# Minibinder designs against endoribonuclease YbeY

The target is endoribonuclease YbeY from a Planctomycetota bacterium.

Target sequence: MSEAPLFEVEVEIQDLQKTISIDSTSVEELVRFVLGRESHGGRIGICFVDDERITQLHGDFLGDQSATDVITFPLEKTVSRLLDGEIVISTETADRQAQERGWAPLREVHLYLIHGLLHLLGHDDIDVEGSEAMKRLQEAHLNAWIEFRGPLYD

Starting binder sequence: DRRLRRMRERFGRSFEQIIASVRSEEELRIARKIRALLDNEDDPDTLRLEFLRLLFMFRREKERNQ

A model of the two together, with the target as the first chain:
């Protein structure tokens, strides 16, 4: 039995950091996997950067020069379940957080990517209920991805 | 290159919404920087990051004006 994707997905990846080894094919596959589970398609740009670059994107406007893990930029409004957005991820922040938690750094990067996708899908974590729901969705997608691909983060 | 061309097309559509929404001198100033970027930048890495930085600035300025 064959299944065709319901929605077209285009992914553009830039890797501008050297902290964590990123396989762009695997990142593209994860994006397609998550969007497929959410019955969405679209155009997703992803940029992996260091703390300096991600801070430059938002430092003056957040009132704080601290590094941030993920920034999402919706571009065109979602029409017919087709997203249009950019996600910027700091691999230095991911590496530090993974070390503190005892996880593989790539696991943290993939959680940040899923988090960015959920924001583009319209989820937010402004209040406690939203934050808990978003955390559950992130973990559900990551667990499904692990089941699909096999153990990835040992 | 196909990557640069696709990027320009995509950000160009976003820019059309930006310029149509300009209501202040500071918003216009930022919008002009975005136009210059889209017209003149040929490095895709620089184009993407600088576009996103200027977009963030523009949206922040619009919030201040509401």
């Amino acid at each position: 039995m064959s299944e065709a994707p319901l929605f077209e997905v285009e992914v553009e990846i830039q890797d501008l950091q050297k902290t964590i080894s990123i396989d762009s094919t695997s990142v593209e596959e994860l994006v397609r996997f998550v969007l497929g589970r959410e019955s969405h398609g679209g155009r997703i740009g992803i940029c992996f950067v260091d703390d300096e670059r991600i801070t430059q994107l938002h430092g003056d406007f957040l009132g704080d020069q601290s590094a941030t893990d993920v920034i999402t930029f919706p571009l065109e409004k979602t029409v017919s379940r087709l997203l249009d957005g950019e996600i910027v991820i700091s691999t230095e922040t991911a590496d530090r957080q993974a070390q503190e938690r005892g996880w593989a750094p790539l696991r943290e990067v993939h959680l940040y990517l899923i988090h960015g996708l959920l924001h583009l899908l319209g989820h937010d974590d402004i209040d406690v209920e939203g934050s808990e729901a978003m955390k559950r969705l992130q973990e559900a997608h990551l667990n499904a991805w692990i089941e699909f691909r096999g153990p990835l983060y040992d | 290159d196909r990557r640069l061309r696709r990027m320009r097309e995509r950000f160009g559509r976003s820019f059309e919404q930006i310029i149509a929404s300009v209501r202040s001198e500071e918003e216009l100033r930022i919008a002009r920087k975005i136009r210059a970027l889209l017209d003149n930048e040929d490095d895709p890495d620089t184009l993407r990051l600088e576009f996103l930085r200027l977009l963030f600035m523009f949206r922040r300025e619009k919030e201040r004006n509401q």

All structures and changes in binding described here are computed predictions, not measurements.

## 1. Design with p.Arg3Thr and p.Arg53Tyr

Under p.Arg3Thr and p.Arg53Tyr, predicted affinity moves downward from the baseline, which is the starting binder. In binder helix 1, Arg3 rests against target Gln14, while the shorter threonine finds no lasting partner. In helix 3, Tyr53 keeps the arginine's contact with target Leu57 and adds His58. However, binder Phe56 loses target Phe73 and binder Met57 loses target Phe61, so the ring may gain its contact at its neighbours' expense.

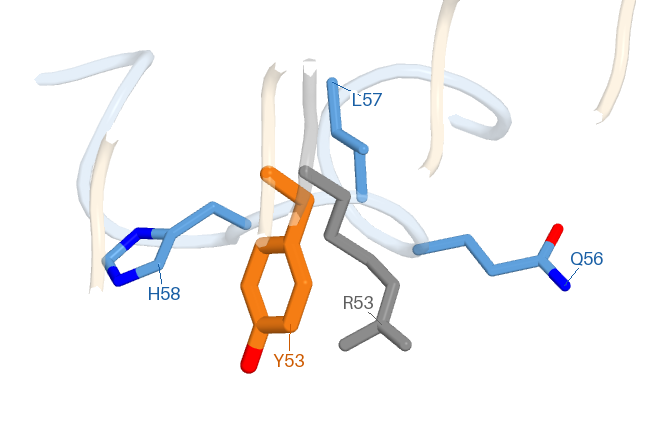
The p.Arg53Tyr site, with the old side chain gray, the new one orange and target Gln56, Leu57 and His58 blue. In every panel, a dashed line is a polar contact in that particular model; only those that persist from model to model count as bonds in the text.

## 2. Design with p.Arg10Val and p.Arg48Gln

The predicted binding outcome for p.Arg10Val with p.Arg48Gln, relative to the baseline, is a large loss. In the baseline, both arginines form salt bridges to target Glu86. Binder Arg10 also pairs with target Asp84 and hydrogen-bonds to the backbone of Arg43 and Gly85, while binder Arg48 hydrogen-bonds to target Gln14. The variant has no reliable modelled placement, plausibly because this acidic patch loses both positive partners at once.

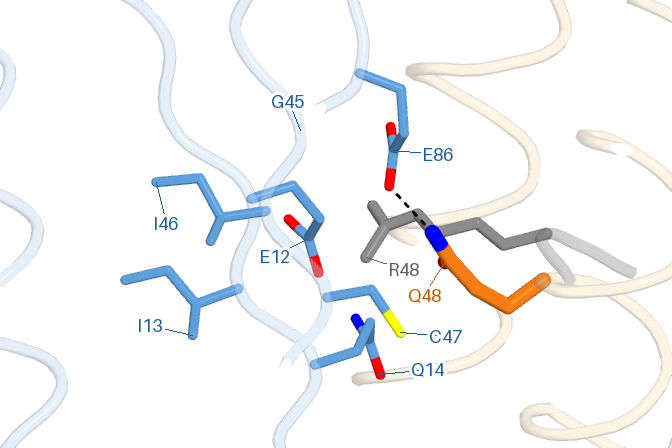
The p.Arg48Gln site, with target residues including Glu12, Gln14 and Glu86.

## 3. Design with p.Leu52Trp and p.Met57Leu

With p.Leu52Trp and p.Met57Leu, the binder is expected to grip the target far worse than the baseline. Both positions are in helix 3, where Leu52 sits against target Phe73 and Glu86, and Met57 against target Phe61. No dependable complex emerges to show new contacts. Tryptophan may be too bulky for the space leucine fills, though its effect cannot be separated from that of its companion.

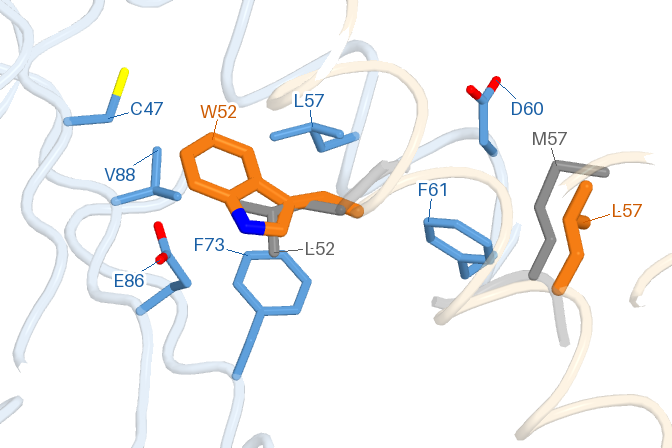
The p.Leu52Trp and p.Met57Leu sites, with target residues including Phe61, Phe73 and Glu86.

## 4. Design with p.Arg10Tyr and p.Met57Leu

Under p.Arg10Tyr and p.Met57Leu, computed affinity falls below the baseline. Tyr10 lies against target Arg43, Leu75 and Asp84 and hydrogen-bonds to Asp84, but lacks the arginine's salt bridges and backbone bonds. Binder Leu57 drops the methionine's contact with target Phe61. Elsewhere, binder Arg48 gains a bond to the backbone of target Glu12, while binder Pro44 loses its backbone bond to target Gln14. Either substitution could account for the decline.

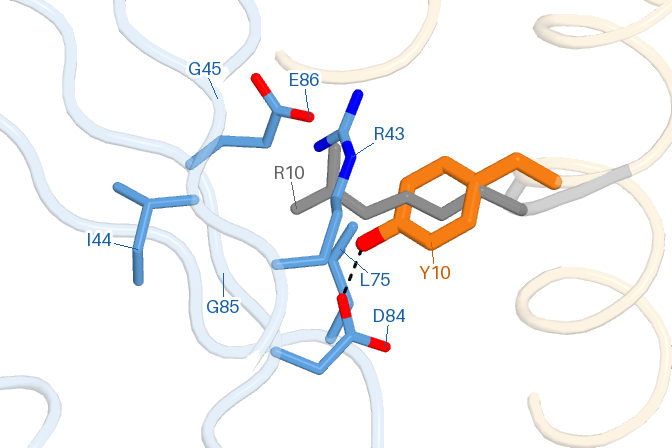
The p.Arg10Tyr site, with target residues including Arg43, Leu75, Asp84 and Glu86.

## 5. Design with p.Arg3Gln and p.Ser14Val

For p.Arg3Gln with p.Ser14Val, the predicted binding outcome is a gain over the baseline. Binder Ser14 only grazes target Leu75 and Glu76, whereas valine settles against Leu75, a sensible pairing of nonpolar side chains. Nearby, binder Arg13 gains a salt bridge to target Glu76, although binder Arg10 leaves Leu75. Gln3 gives up the arginine's packing on target Gln14 and just brushes Glu12. The contacts point toward valine as the helpful change, without isolating it. Both substitutions enter the baseline.

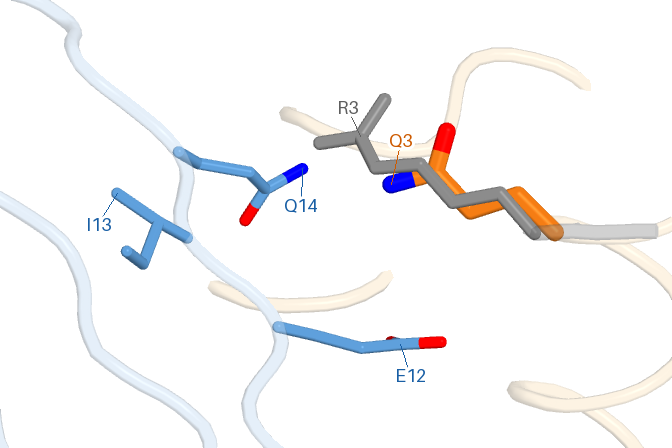
The p.Arg3Gln site, with target Glu12, Ile13 and Gln14.

## 6. Design with p.Leu52Asn and p.Arg60Leu

With p.Leu52Asn and p.Arg60Leu, the modelled grip is far worse than that of the new baseline, and the binder's position becomes uncertain. Binder Arg60 makes only glancing contact with target Phe61 and Leu62 in this baseline, while Leu52 packs against target Phe73 and Glu86. Asparagine is close to leucine in size but polar, so losing a nonpolar surface beside the Phe73 ring is a likely contributor.

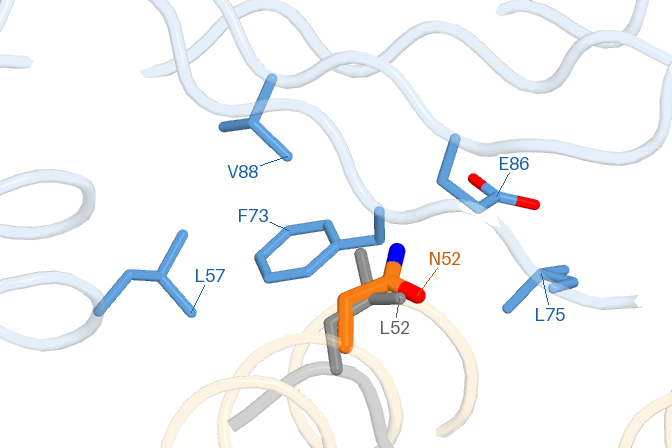
The p.Leu52Asn site, with target residues including Phe73, Leu75 and Glu86.

## 7. Design with p.Arg53Phe and p.Met57Tyr

Under p.Arg53Phe and p.Met57Tyr, expected affinity drops relative to the baseline. Binder Arg53 and Met57 both lean on Phe61, in a target helix. After substitution, Phe53 lies against target Leu57 instead, and Tyr57 has no persistent contact. Aromatic rings might seem natural partners for Phe61, but neither engages it, perhaps because they adapt less readily than the flexible chains they replace.

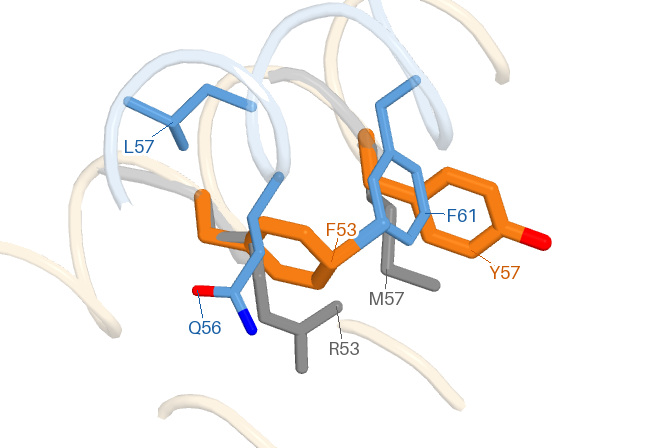
The p.Arg53Phe and p.Met57Tyr sites, with target Gln56, Leu57 and Phe61.

## 8. Design with p.Arg48Asn and p.Arg59Lys

Against the baseline, p.Arg48Asn with p.Arg59Lys gives a large predicted loss in binding. Binder Arg48 forms salt bridges to target Glu12 and Glu86 and lies along Gln14, Cys47 and Glu86. The short, neutral asparagine hydrogen-bonds to Gln14 and Glu86 but packs only on Gln14. Binder Phe11 also loses target Glu86. Since Lys59 preserves the arginine's bond to the backbone of target Pro74, the lost charge and reach at position 48 look more responsible.

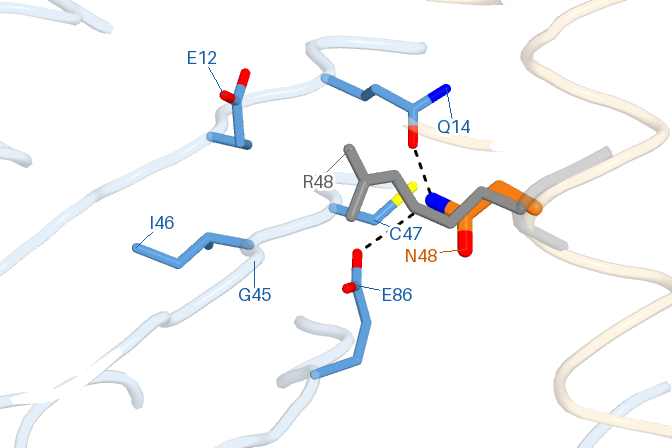
The p.Arg48Asn site, with target residues including Glu12, Gln14, Cys47 and Glu86.

## 9. Design with p.Met7Asn and p.Phe56Trp

With p.Met7Asn and p.Phe56Trp, the binder is predicted to hold the target less well than the baseline. Position 7 in helix 1 is marginal, with methionine skimming target Gln14 and asparagine skimming Glu12. Binder Phe56 sits among target His58, Phe61 and Phe73. Tryptophan retains the phenylalanines but loses His58, and binder Phe11 parts from target Glu86. The larger ring may fit this space less comfortably.

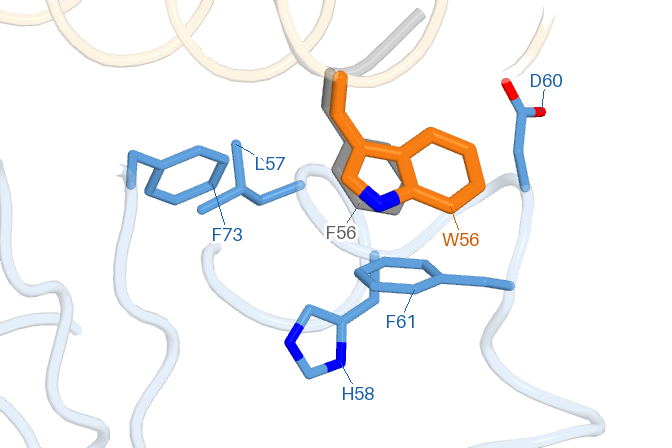
The p.Phe56Trp site, with target residues including His58, Phe61 and Phe73.

## 10. Design with p.Phe11Lys and p.Leu52Arg

Under p.Phe11Lys and p.Leu52Arg, predicted affinity moves far below the baseline, with no trustworthy bound arrangement. Binder Phe11 normally covers target Leu75 and Glu86, and Leu52 covers target Phe73 and Glu86. Positive charges near a glutamate can look attractive, but here they replace the side chains that shield nonpolar Leu75 and Phe73. That packing is probably worth more than the added charge.

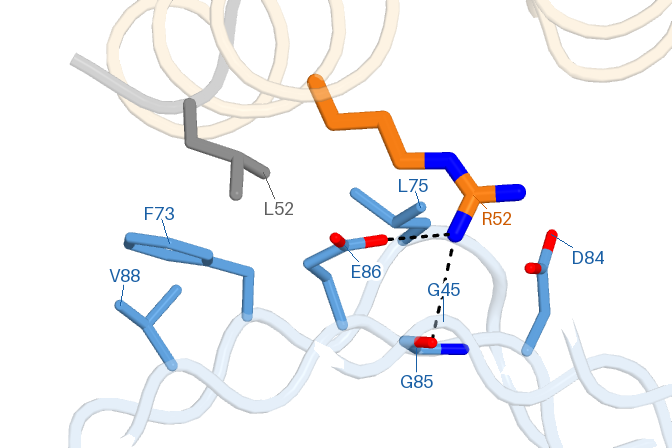
The p.Leu52Arg site, with target residues including Phe73, Leu75 and Glu86.

## 11. Design with p.Arg10Asp and p.Arg48Tyr

The computed binding outcome for p.Arg10Asp with p.Arg48Tyr is a large loss against the baseline. Asp10 turns a like-charge encounter with target Arg43 into a salt bridge, but forfeits the bridges to Asp84 and Glu86. Tyr48 still lies along target Gln14, Cys47 and Glu86 and hydrogen-bonds to Glu86, without arginine's charge pairing. Binder Phe11, Pro44 and Leu49 also lose contacts. Satisfying target Arg43 apparently cannot compensate for leaving the acidic patch without these positive partners.

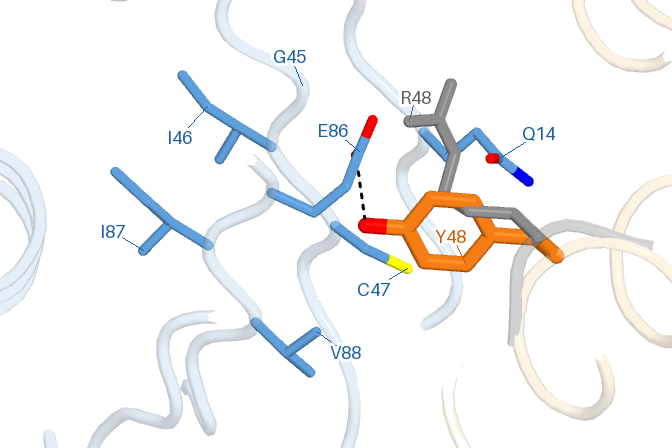
The p.Arg48Tyr site, with target residues including Gln14, Cys47 and Glu86.

## 12. Design with p.Arg10His and p.Phe56Gly

With p.Arg10His and p.Phe56Gly, the binder is expected to grip the target better than the baseline. His10 packs against and hydrogen-bonds to target Arg43 and Asp84. It gives up arginine's salt bridges but, being largely neutral, avoids the like-charge approach to Arg43. Gly56 has only slight contact with target Phe61 and Phe73, where the old ring packs.

Meanwhile, binder Arg53 gains packing and a salt bridge with target Asp60, while binder Phe11 loses target Glu86 and Met57 loses target Phe61. Removing the ring may let helix 3 settle differently, but neither substitution can take sole credit. Both are carried into the baseline.

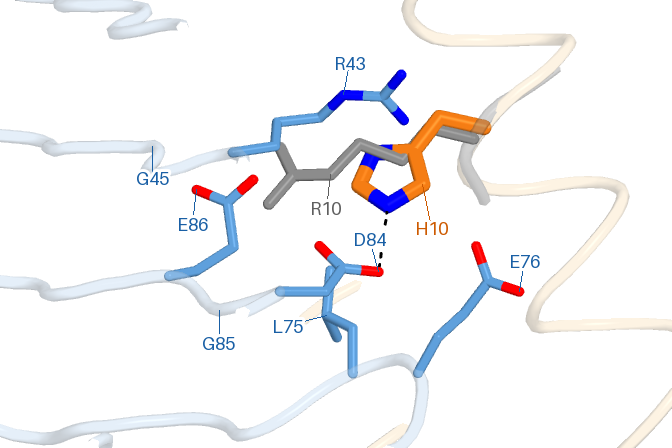
The p.Arg10His site, with target residues including Arg43, Asp84 and Glu86.

## 13. Design with p.Ile19Glu and p.Val22Ala

Under p.Ile19Glu and p.Val22Ala, predicted affinity stays about level with the updated baseline. Binder position 19 lies in helix 1 and position 22 in a loop, and neither holds a contact with the target before or after, which probably explains the tolerance. Binder Arg60 loses its packing against target Phe61 with little apparent cost. The baseline is kept.

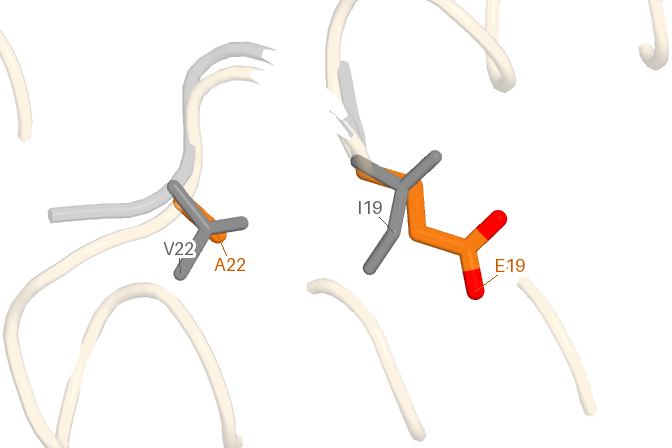
The p.Ile19Glu and p.Val22Ala sites, with no target residue near enough to be drawn.

## 14. Design with p.Arg53Trp and p.Leu55Lys

Compared with the baseline, p.Arg53Trp with p.Leu55Lys brings a large predicted loss in binding and no convincing docked structure. Binder Arg53 now lies along target Leu57 and Asp60 and pairs with the aspartate's charge, which tryptophan cannot do. Binder Leu55 only brushes target Phe73 and Leu75, but lysine would bring a charge to that nonpolar edge. Both changes could contribute.

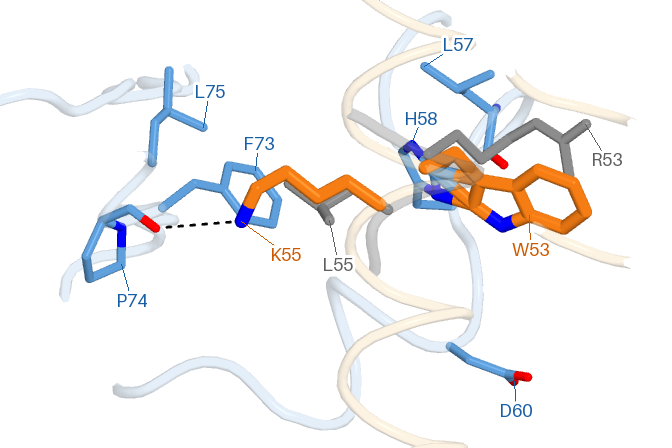
The p.Arg53Trp and p.Leu55Lys sites, with target residues including Leu57, Asp60, Phe73 and Leu75.

## 15. Design with p.Pro44Phe and p.Gly56Thr

With p.Pro44Phe and p.Gly56Thr, the modelled hold on the target is far worse than the baseline's. Early in helix 3, the backbone of binder Pro44 hydrogen-bonds to target Gln14, and phenylalanine exchanges that bond for packing. Thr56 rests against target Phe61, which glycine hardly reaches. These modest contact changes do not explain so large a decline, though they show that added packing need not help.

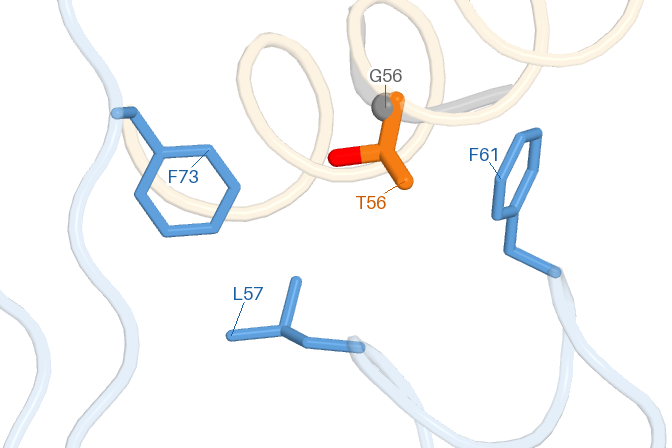
The p.Gly56Thr site, with target Leu57, Phe61 and Phe73.

## 16. Design with p.Pro44Ala and p.Arg60Lys

Under p.Pro44Ala and p.Arg60Lys, computed affinity barely moves from the baseline. Ala44 loses the backbone bond to target Gln14. Binder Arg60 bonds to the backbone of target Asp60 and Phe61 and packs against Phe61 and Leu62, whereas lysine only grazes Phe61. Binder Arg48 loses its packing on target Glu86, and binder Arg6 gains a salt bridge to target Glu10. The lost contacts seem dispensable or are offset by that bridge. Neither substitution is retained.

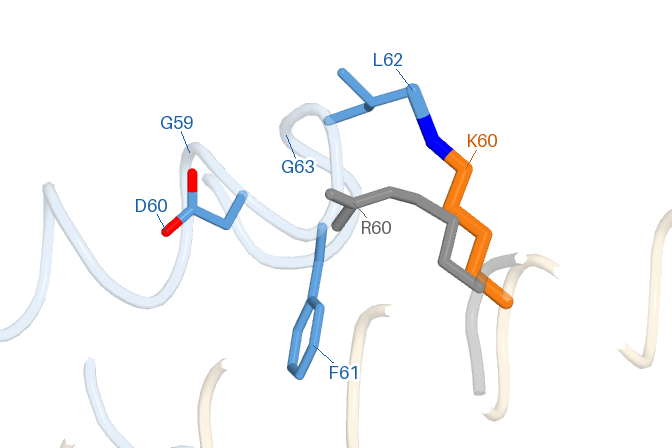
The p.Arg60Lys site, with target residues including Asp60, Phe61 and Leu62.

## 17. Design with p.Leu49Ala and p.Arg59Glu

The expected binding outcome for p.Leu49Ala with p.Arg59Glu is a large loss from the baseline, and the complex cannot be placed with confidence. Binder Leu49 nestles among target Leu16, Cys47 and Arg53, a space alanine would probably leave underfilled. Binder Arg59 donates a hydrogen bond to the backbone of target Pro74, which a charged glutamate cannot supply. Either loss could unsettle helix 3.

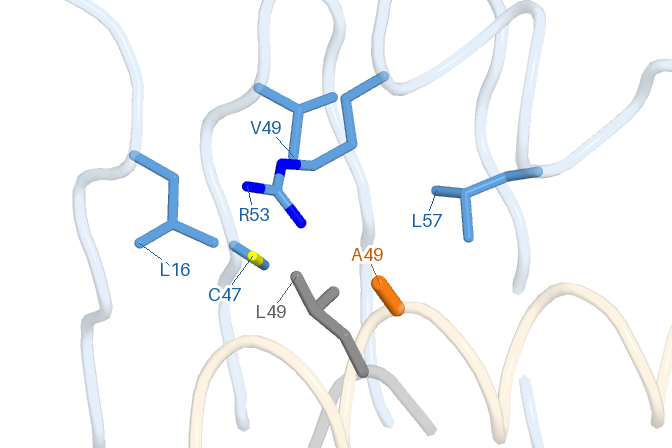
The p.Leu49Ala site, with target residues including Leu16, Cys47 and Arg53.

## 18. Design with p.Arg53Met and p.Arg59Val

With p.Arg53Met and p.Arg59Val, the binder's predicted grip is far worse than the baseline's. Met53 lacks the salt bridge to target Asp60 and only skims Gln56 and Leu57. Valine's short, nonpolar side chain cannot bond to the backbone of target Pro74, and it finds no other steady partner. Binder Arg60 also slips off target Phe61. Together, the changes appear to loosen the far end of helix 3.

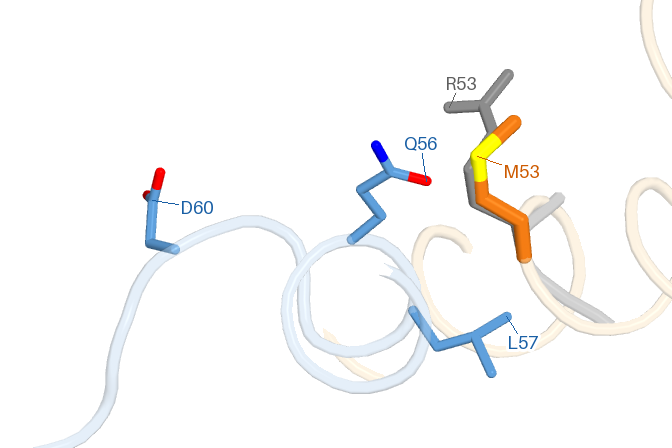
The p.Arg53Met site, with target Gln56, Leu57 and Asp60.

## What the predictions favor against YbeY

The best design overall is design 12, which carries p.Arg3Gln, p.Arg10His, p.Ser14Val and p.Phe56Gly. It has a confidently modelled interface and is predicted to bind better than the starting binder.

Final binder sequence: DRQLRRMREHFGRVFEQIIASVRSEEELRIARKIRALLDNEDDPDTLRLEFLRLLGMFRREKERNQ

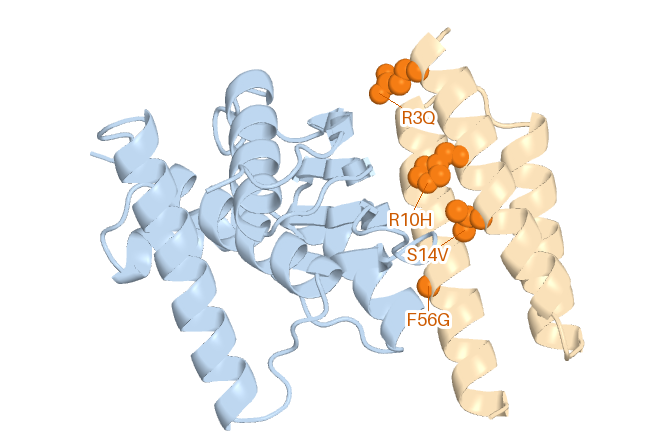
The final complex, with the target pale blue, the binder pale orange and the side chains that differ from the start as orange spheres.

Because substitutions come in pairs, preferences at single positions are inferences. Binder helix 3 carries most of the interface. The predictions favor long, positive side chains there: Arg48 for target Glu86 and Gln14, Arg53 for target Asp60 and Leu57, and Arg59 for the target Pro74 backbone. They also favor medium-sized nonpolar ones, with Leu49 against target Leu16 and Cys47, and Leu52 against target Phe73. Binder Asp45 adds a hydrogen bond to target Gln14.

In helix 1, the favored arrangement has nonpolar Phe11 and Val14 on target Leu75, Arg13 paired with target Glu76, and a compact hydrogen-bonding histidine at position 10 meeting target Arg43 and Asp84. That histidine is favored together with glycine at binder position 56. Binder positions 19 and 22 look permissive, and alanine at 44 with lysine at 60 is tolerated.

The predictions argue against replacing binder Arg48, Arg53 or Arg59, shrinking Leu49, putting a bulky, polar or charged side chain at 52, or adding aromatic rings to helix 3 simply to gain contact.